# Serial replacement trials on an antibody Fv against an Hsp90 ATPase activator homologue-like domain protein

The target was the Activator of Hsp90 ATPase homologue 1/2-like C-terminal domain-containing protein from Pseudomonadota.

Target sequence: MSATVPSLTLVRRLRAPPARVFEAWSSAEGLAGWFGPHHTRVEAAEVDARAGGRFRVVLREDNGARHEVGGRYTEVTPGEGLAFTWAWHSAPERESRVTIRLRAVAEGTELTLTHDRFADADTAGRHRRGWTESLERLAALVEGHGA

Starting antibody, heavy and light variable domains, the first incumbent: VH: QVQLVQSGAEVKKPGSSVKVSCKASGYTSTSNVIHWVRQAPGQGLEWIGYIDRDTLNIEYNQKFKDKATITADESTNTAYMELSSLRSEDTAVYYCARQDGGNGYWGQGTLVTVSS VL: DIQMTQSPSTLSASVGDRVTITCSASSSVSYLHWYQQKPGKAPKLLIYTASNLASGVPARFSGSGSGTEFTLTISSLQPDDFATYYCHQLDDNPFTFGQGTKVEVK

Predicted complex (target, then binder):
């Protein structure tokens, strides 16, 4: 058996309370403010942030490309975390899993993002770069007091 | 440094096919989208389609949907465009291109000449 | 299909001139790029998303406009700027180009 499935983990300190960070992850309006790598924007989002609920996001790149991703929430705990499945519409058989944990710390929130069950290590590596850029945008949003 | 290097010029007979390659090197961008664009002699630019290796999404200009097949080889960082059932009006320079914000990169172009 | 119409098709200019090229879209677009192309060469990105200067492009180039009307401006034409210019919309498939504007020496 494969002893490990390719994965990534990112940890970030955000100068915002856990509830504010959670809100940015848990609604279409929240995601629209930060979601996606540099030079992308959310063109459409549908979010039902509860266990068993679904989400769908359409990202648009400056180069004209359009990418639709969606999944189903498996865990939603306000202020503490979310977990959901992840698959691009163009490749629905390549389902993976994202887990977000929020921990209150002295100056804000420690966010841990784990994305696992990738088909291969190259895919995990490319998603790591995308999440890195996306989390920079999240930090800018929640630390900027109102966007 | 990102470079896109395309395969060399081709001379083809009507009814045949051709496969143009576009090898990317030096990329570290999160975007892995390659566009294909053509330019017939003395004419403007025409978009054919794109492929995204990360999401596996492909879009075609409907005009080229039955003419062009865009693929990619993950192991060699190479995108391909195959043109089928070639006609004289398919004579053009074919470019691959990618863009990440203000960083735009184009291959050198591949001239495909279709003549009897 | 979104039609992109450039004006003028050809313009004659001298070094030092201010050059303005317009691009009209048949419907509103958000993703509008400008390219420069010299004979025998691939296009080069100048302006992305209407008004952002691409990497390595001189500051004499600027873009403006929104909706259906867009402008590329060269504030003081240099010898290197004699070329053909294209606008390109990336809102809707097919991602269409304008017909081009050739800037030639007067």
């Amino acid at each position: 058996m494969s002893a490990t499935v390719p994965s990534l983990t990112l940890v970030r300190r955000l100068r915002a309370p856990p509830a504010r960070v959670f809100e940015a992850w848990s609604s279409a309006e929240g995601l629209a403010g930060w979601f996606g790598p540099h030079h992308t924007r959310v063109e459409a989002a549908e979010v039902d942030a509860r266990a068993g609920g679904r989400f769908r996001v359409v990202l648009r790149e400056d180069n004209g490309a359009r990418h639709e991703v969606g999944g189903r929430y498996t865990e939603v705990t306000p202020g503490e975390g979310l977990a959901f499945t992840w698959a691009w519409h163009s490749a629905p058989e390549r389902e993976s899993r994202v887990t977000i944990r929020l921990r209150a710390v002295a100056e804000g929130t420690e966010l841990t993002l784990t994305h696992d069950r990738f088909a291969d290590a190259d895919t995990a590596g490319r998603h790591r770069r995308g999440w890195t850029e996306s989390l920079e945008r999240l930090a800018a949003l929640v630390e900027g007091h109102g966007a | 440094q990102v470079q896109l290097v395309q395969s060399g010029a081709e001379v083809k007979k009507p009814g045949s096919s051709v496969k143009v390659s576009c090898k990317a090197s030096g990329y570290t961008s999160t975007s892995n989208v390659i566009h294909w664009v053509r330019q017939a002699p003395g004419q403007g630019l025409e978009w054919i389609g794109y492929i995204d290796r990360d999401t596996l999404n492909i879009e075609y200009n409907q005009k080229f949907k039955d003419k062009a097949t865009i693929t990619a080889d993950e192991s060699t960082n190479t995108a391909y465009m195959e043109l089928s059932s070639l006609r004289s009006e398919d004579t053009a320079v074919y470019y691959c291109a990618r863009q990440d914000g203000g960083n735009g990169y184009w291959g050198q172009g591949t001239l495909v000449t279709v003549s009897s | 299909d979104i039609q992109m119409t450039q004006s003028p098709s050809t313009l004659s200019a001298s070094v030092g001139d201010r050059v303005t090229i317009t691009c009209s879209a048949s419907s509103s677009v958000s993703y509008l790029h400008w390219y420069q192309q010299k004979p025998g060469k691939a296009p080069k990105l100048l302006i992305y998303t209407a008004s952002n200067l691409a990497s390595g492009v001189p500051a004499r180039f600027s873009g403006s406009g929104s909706g259906t009307e867009f402008t590329l401006t060269i504030s003081s034409l240099q010898p290197d700027d004699f070329a053909t210019y294209y606008c390109h919309q990336l809102d809707d498939n097919p991602f269409t180009f304008g017909q081009g504007t050739k800037v030639e020496v007067k």

Both the structures and the effects on binding reported here were computed by a structure prediction model that scored the interface; none was measured. Residues are numbered sequentially along each chain as shown.

1. The first trial combined two replacements in CDR-H2, heavy D54L and heavy L56I. Heavy D54 formed a salt bridge with target R126 and lay against it, while heavy L56 contacted target A91 and R94. Adding the pair to the binder was predicted to make binding tighter, and both replacements were carried forward. Heavy L54 now rested on target W88, R126 and H127, and heavy I56 kept only A91. Heavy N32 gained a hydrogen bond to R126, although heavy T55 lost one to H67. The wider nonpolar contact of L54 may have outweighed the lost salt bridge, but the two replacements were not separated.

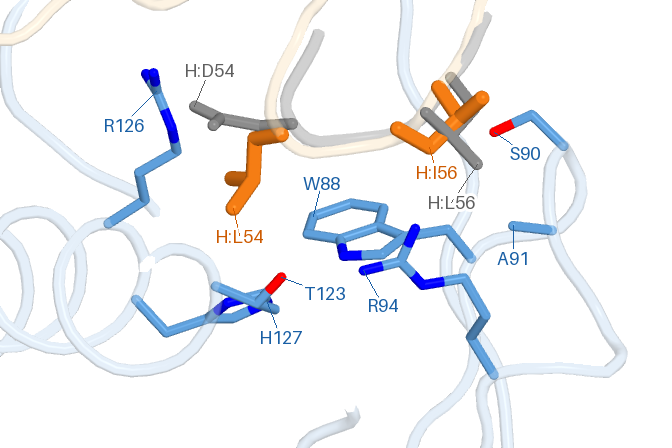
Close-up of heavy D54L and heavy L56I (old side chains gray, new ones orange, target residues blue), with target W88, S90, A91, R94, T123, R126 and H127 drawn. Throughout, dashed lines are the polar contacts of just the one model drawn; only those that persist from model to model count as bonds in the text.

2. The next replacement, heavy L54Y, returned to the same CDR-H2 position, where the incumbent's leucine contacted target W88, R126 and H127. If tested, L54Y would be expected to come out behind the incumbent, which was retained. Heavy Y54 touched only R126, and neighboring heavy R53 no longer lay against that arginine. The larger, more polar tyrosine probably fitted this patch less well than leucine.

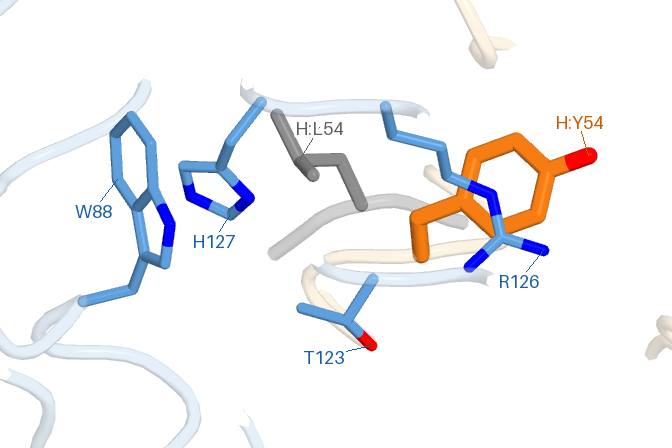
Close-up of heavy L54Y with target W88, T123, R126 and H127 drawn.

3. Heavy D52F and heavy T55S were made together in CDR-H2. Heavy D52 hydrogen-bonded to target H67 and lay against it, though close to the like charge of target E61. Heavy T55 contacted H67 and W88 and made a backbone hydrogen bond to S90. Relative to the incumbent, the modelled affinity of the binder for the target was lowered by a large margin, and neither replacement was kept. Heavy F52 lay against H67 and W88, while heavy S55 contacted W88 and hydrogen-bonded to S90. Heavy N32 also lost its hydrogen bond to R126. Phenylalanine cannot replace the side-chain hydrogen bond of aspartate, which may have contributed, but the pair leaves the shares unresolved.

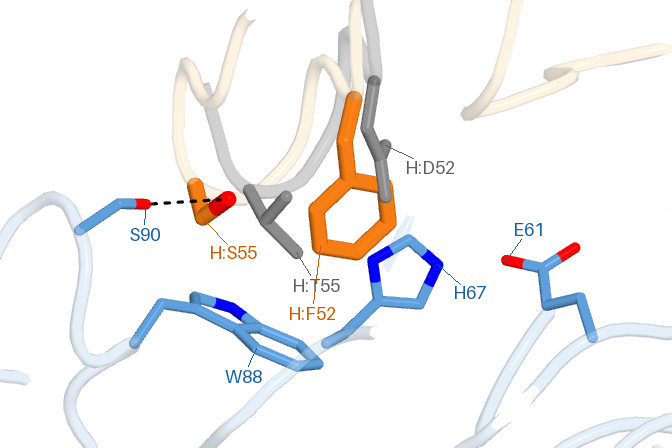
Close-up of heavy T55S and heavy D52F with target E61, H67, W88 and S90 drawn.

4. Heavy R53L was tried alone. In the incumbent, heavy R53 in CDR-H2 lay against target R126 despite the like charge. In the presence of R53L, binding to the target was predicted to be enhanced, and the replacement joined the incumbent. Heavy L53 kept its contact with R126. Nearby, heavy L54 reached T123, heavy T55 regained a hydrogen bond to H67, and heavy E74 in the framework made a backbone hydrogen bond to R126. Removing the repulsion between two arginines is the likeliest reason.

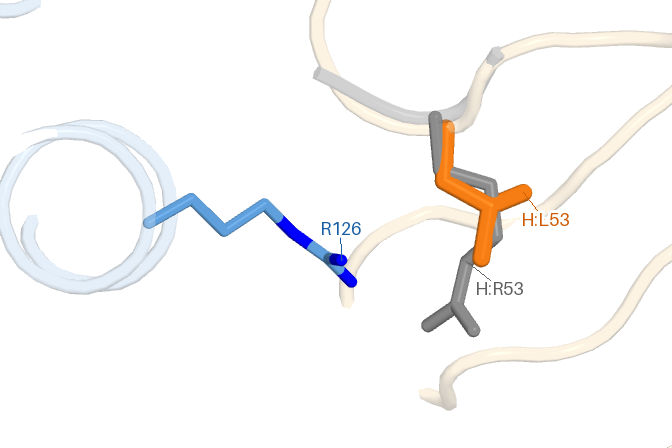
Close-up of heavy R53L with target R126 drawn.

5. Heavy V33L in CDR-H1 was combined with heavy D100A in CDR-H3. Heavy V33 lay against target N63 and A65, and heavy D100 made slight contact with target H38, H39 and D62. Seemingly, the double variant's predicted affinity was lower than that of the incumbent, which stood unchanged. Heavy L33 touched the same two residues as valine had, and heavy A100 still grazed H39 and D62. However, heavy T30 lost its hydrogen bond to E133, and heavy S31 lost those to E61 and N63. These polar losses in CDR-H1 may explain the result, though which replacement caused them is unclear.

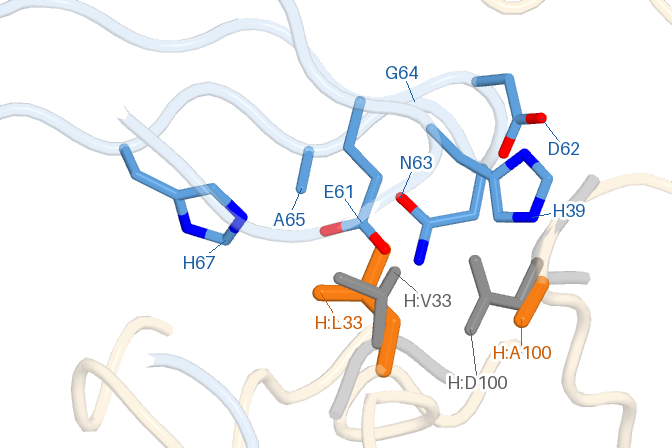
Close-up of heavy V33L and heavy D100A with target H39, E61, D62, N63, G64, A65 and H67 drawn.

6. Heavy S29N in CDR-H1 and light D91Q in CDR-L3 were introduced together. Heavy S29 only brushed target R129, while light D91 made a backbone hydrogen bond to target R60. The computed call on the pair was no difference, and the incumbent was left as it was. Heavy N29 still only brushed R129, and light Q91 kept the backbone bond to R60. Since that bond does not come from the side chain, a change of side chain there could plausibly be tolerated.

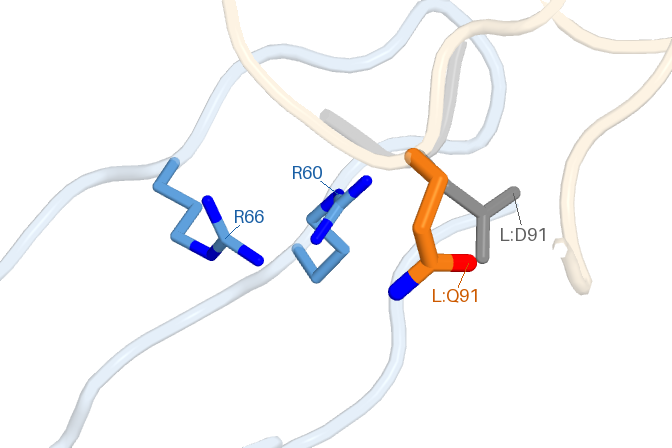
Close-up of light D91Q with target R60 and R66 drawn.

7. Heavy L53D in CDR-H2 was paired with light L90R in CDR-L3. Heavy L53 lay against target R126. Light L90 contacted target N63 and G64 and made a backbone hydrogen bond to R60. Adding the two replacements to the binder was predicted to make binding much weaker, so both were dropped. Heavy D53 formed a salt bridge with R126, and light R90 kept the old contacts while adding a side-chain hydrogen bond to the backbone of N63. Against these gains, heavy E74 and heavy N77 both lost hydrogen bonds to R126. Those losses may have contributed, but the contacts do not fully explain so large a drop.

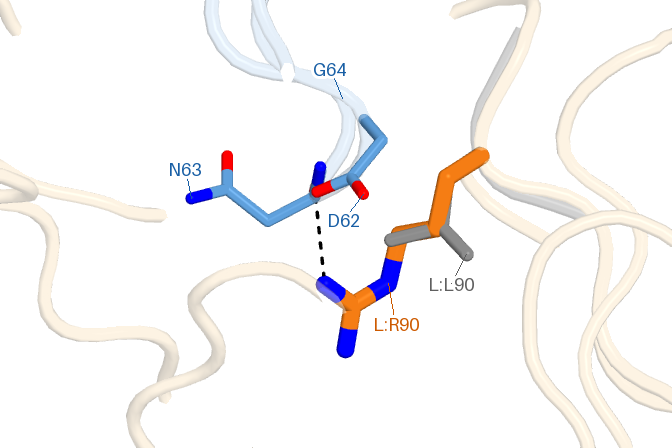
Close-up of light L90R with target D62, N63 and G64 drawn.

8. Light Y31W changed one aromatic residue for another in CDR-L1. Light Y31 hydrogen-bonded to target R41 and lay against R60 and D62. If tested, Y31W would be expected to finish behind the incumbent, which was kept. Light W31 spread over R41, R60, E61 and D62 but made no hydrogen bond, and heavy Q99 lost its contact with N63. The broader ring contact probably did not repay the lost polar one.

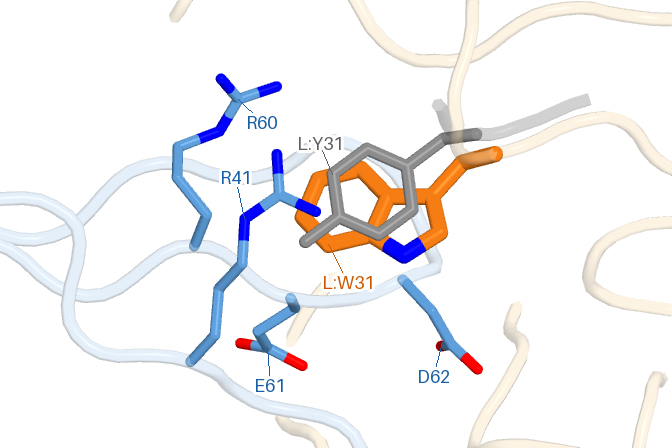
Close-up of light Y31W with target R41, R60, E61 and D62 drawn.

9. Heavy L54Y was tried again, now on the incumbent carrying heavy L53 and together with heavy I56Q. Heavy L54 contacted target T123, R126 and H127, and heavy I56 contacted target R94. Relative to the incumbent, the predicted affinity of the binder was greatly lowered, and the pair was not adopted. Heavy Y54 kept R126 and gained a backbone hydrogen bond to R94, while heavy Q56 merely skimmed S90. Hydrogen bonds from heavy D52 and heavy T55 to H67 were also lost. L54Y alone had already been predicted to weaken an earlier incumbent, so it probably contributed; the share of I56Q is unknown.

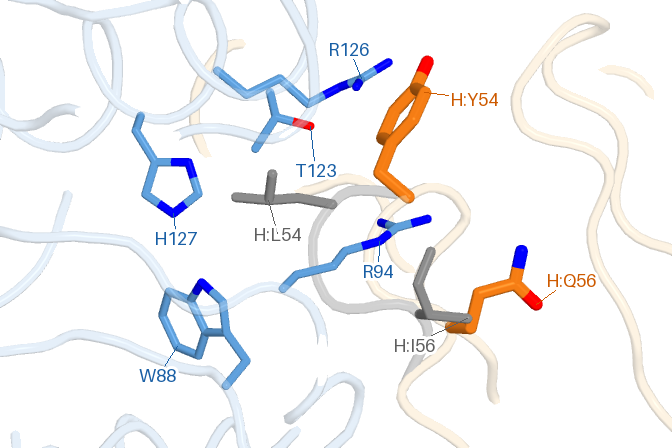
Close-up of heavy L54Y and heavy I56Q with target W88, R94, T123, R126 and H127 drawn.

10. Heavy G101F in CDR-H3 was combined with light D91N in CDR-L3. Heavy G101 made a backbone hydrogen bond to target D62, and light D91 made one to target R60. In the presence of both replacements, predicted binding to the target appeared strongly diminished, and the incumbent remained in place. Heavy F101 lay against H38 and H39 but lost the bond to D62, whereas light N91 kept its bond to R60. The bulk of phenylalanine in place of glycine is the more likely cause, although the pair does not prove it.

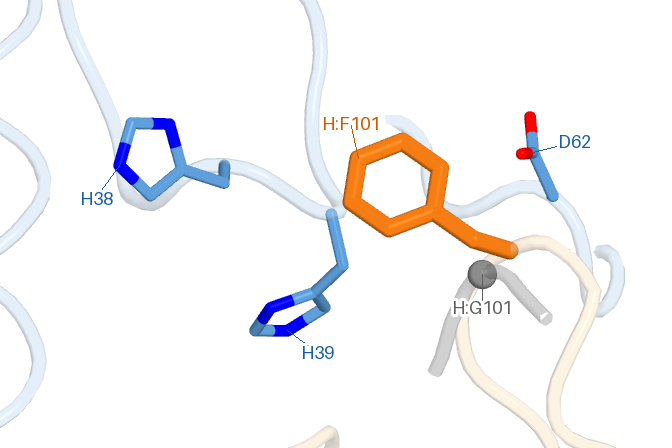
Close-up of heavy G101F with target H38, H39 and D62 drawn.

11. Heavy V33A shortened the CDR-H1 side chain that lay against target N63 and A65. Seemingly, the variant's predicted affinity was about the same as that of the incumbent, and the replacement was not carried forward. Heavy A33 made only faint contact with N63 and A65, and heavy Q99 lost its contact with N63. Small gains elsewhere, including heavy T55 against H67 and heavy I56 against A91, may have offset the loss.

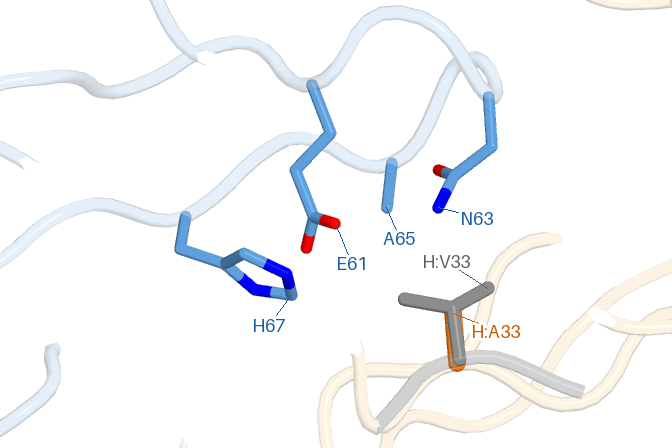
Close-up of heavy V33A with target E61, N63, A65 and H67 drawn.

12. Heavy Q99P in CDR-H3 was made with light D91N in CDR-L3. Heavy Q99 lay against target N63 and made a backbone hydrogen bond to it; light D91 made its backbone bond to target R60. The computed call on the pair was much worse, and the incumbent was unchanged. Heavy P99 still touched N63 but without the hydrogen bond, and heavy G101 lost its backbone bond to D62. Light N91 kept R60. Proline's restricted backbone may have disturbed this part of CDR-H3, though the two replacements were not tested apart.

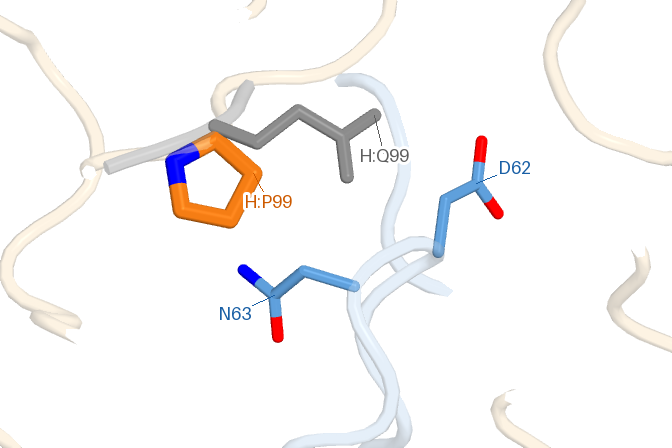
Close-up of heavy Q99P with target D62 and N63 drawn.

13. Heavy L54S in CDR-H2 was combined with light L90T in CDR-L3. Heavy L54 contacted target T123, R126 and H127; light L90 contacted target N63 and G64 and made a backbone hydrogen bond to R60. Adding both replacements was predicted to make binding far weaker, and neither was retained. Heavy S54 reached only R126. Light T90 gained a side-chain hydrogen bond to the backbone of D62 but lost G64 and the bond to R60. Both new residues are smaller and more polar than leucine, so lost nonpolar contact is a reasonable, though unseparated, explanation.

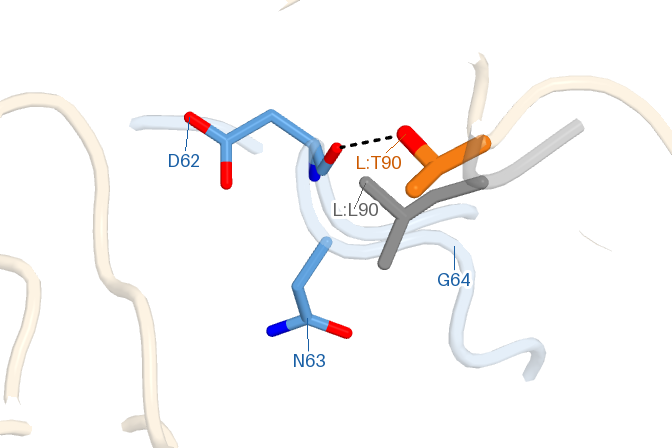
Close-up of light L90T with target D62, N63 and G64 drawn.

14. Heavy Y50D replaced a CDR-H2 tyrosine that lay against target A65 and hydrogen-bonded through its side chain to the backbone of R66. If tested, Y50D would be expected to come out far behind the incumbent, which was retained. Heavy D50 made no lasting contact with the target. Heavy N57 lost its own hydrogen bond to the backbone of R66, and heavy V33 and heavy Q99 both lost contact with N63. Aspartate is probably too short to replace the tyrosine's reach and ring.

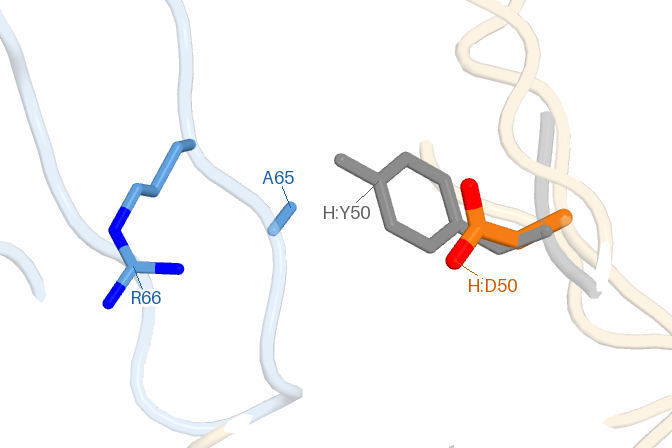
Close-up of heavy Y50D with target A65 and R66 drawn.

15. Light Y31R in CDR-L1 was paired with light A50I in CDR-L2. Light Y31 hydrogen-bonded to target R41 and lay against R60 and D62, while light A50 had no lasting contact with the target. Relative to the incumbent, the predicted affinity was neither clearly raised nor lowered, and the incumbent was kept. Light R31 sat near the like charges of R41 and R60 but formed a salt bridge with target E43; light I50 remained out of contact. The salt bridge may have compensated for the lost hydrogen bond and the added repulsion.

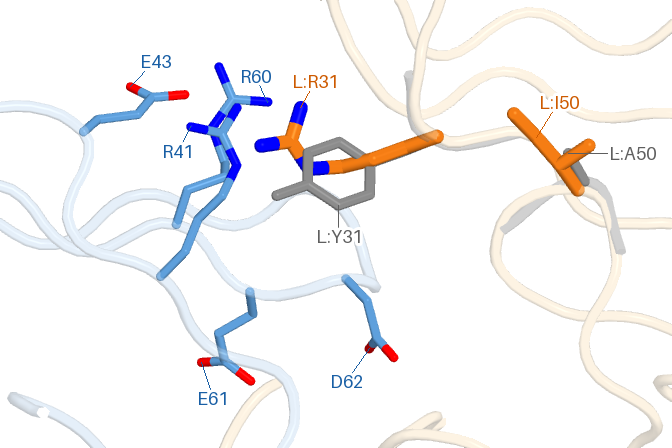
Close-up of light Y31R and light A50I with target R41, E43, R60, E61 and D62 drawn.

16. Heavy T30S in CDR-H1 was combined with heavy N57E in CDR-H2. Heavy T30 hydrogen-bonded to target E133 and lay against E133 and R129. Heavy N57 hydrogen-bonded through its side chain to the backbone of target R66 and contacted S90. In the presence of both replacements, predicted binding appeared essentially unaffected, and the incumbent was not changed. Heavy S30 kept the hydrogen bond to E133, while heavy E57 kept S90 but lost R66. Serine retains threonine's hydroxyl group, which may be why that replacement was tolerated.

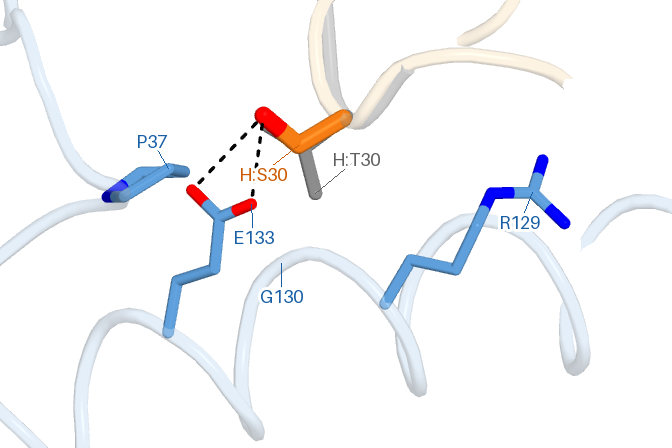
Close-up of heavy T30S with target P37, R129, G130 and E133 drawn.

The overall best design was therefore the starting antibody with heavy D54L, heavy L56I and heavy R53L. Its predicted binding was far better than that of the starting design, and its interface was modelled with confidence.

Final antibody, heavy and light variable domains: VH: QVQLVQSGAEVKKPGSSVKVSCKASGYTSTSNVIHWVRQAPGQGLEWIGYIDLLTINIEYNQKFKDKATITADESTNTAYMELSSLRSEDTAVYYCARQDGGNGYWGQGTLVTVSS VL: DIQMTQSPSTLSASVGDRVTITCSASSSVSYLHWYQQKPGKAPKLLIYTASNLASGVPARFSGSGSGTEFTLTISSLQPDDFATYYCHQLDDNPFTFGQGTKVEVK

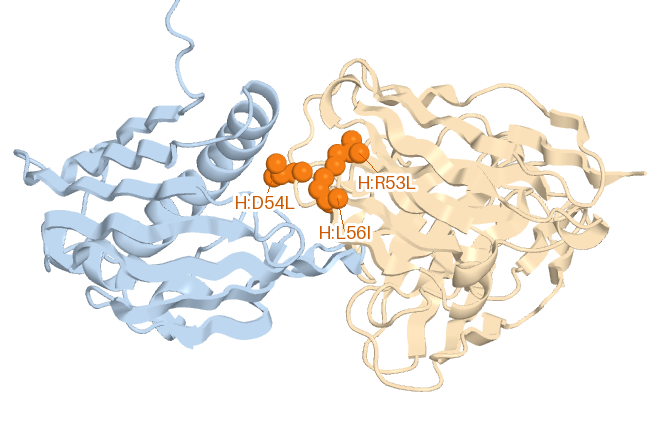
The whole final complex, with the target pale blue, the binder pale orange and the side chains that differ from the start shown as orange spheres.

**What this target wants from a binder**

The predictions favor a CDR-H2 with a nonpolar tip and polar or aromatic residues around it. Leucine suited heavy 54, against target T123, R126 and H127: tyrosine was worse alone, and both tyrosine and serine appeared in pairs that were much worse. At heavy 53, leucine was favored over arginine, whose like charge faced R126; aspartate formed a salt bridge there, yet its pair fared badly. Isoleucine at heavy 56 belonged to a favorable pair and glutamine to a poor one, so its own value is less certain.

Heavy Y50 should be kept for its ring and its hydrogen bond near target A65 and R66. Heavy D52 and T55, which both hydrogen-bond to H67, are also best kept, although they were changed only together. In CDR-H3, heavy Q99 and G101 supply backbone hydrogen bonds to N63 and D62, and proline or a bulky residue there looks risky, with the doubt that each was tested beside light D91N.

On the light chain, position 31 favors a side chain that can make a polar contact: tyrosine outperformed tryptophan, and arginine held level in a pair. Leucine is the safer choice at light 90, since arginine and threonine both featured in much weaker pairs. Heavy 33 tolerated alanine, while leucine there was part of a weaker pair. The pairs S29N with D91Q and T30S with N57E left the prediction about level, so those positions seem more forgiving.

Above all, the predictions advise against placing positive charge beside R126, giving up leucine at heavy 54, or disturbing the CDR-H3 backbone.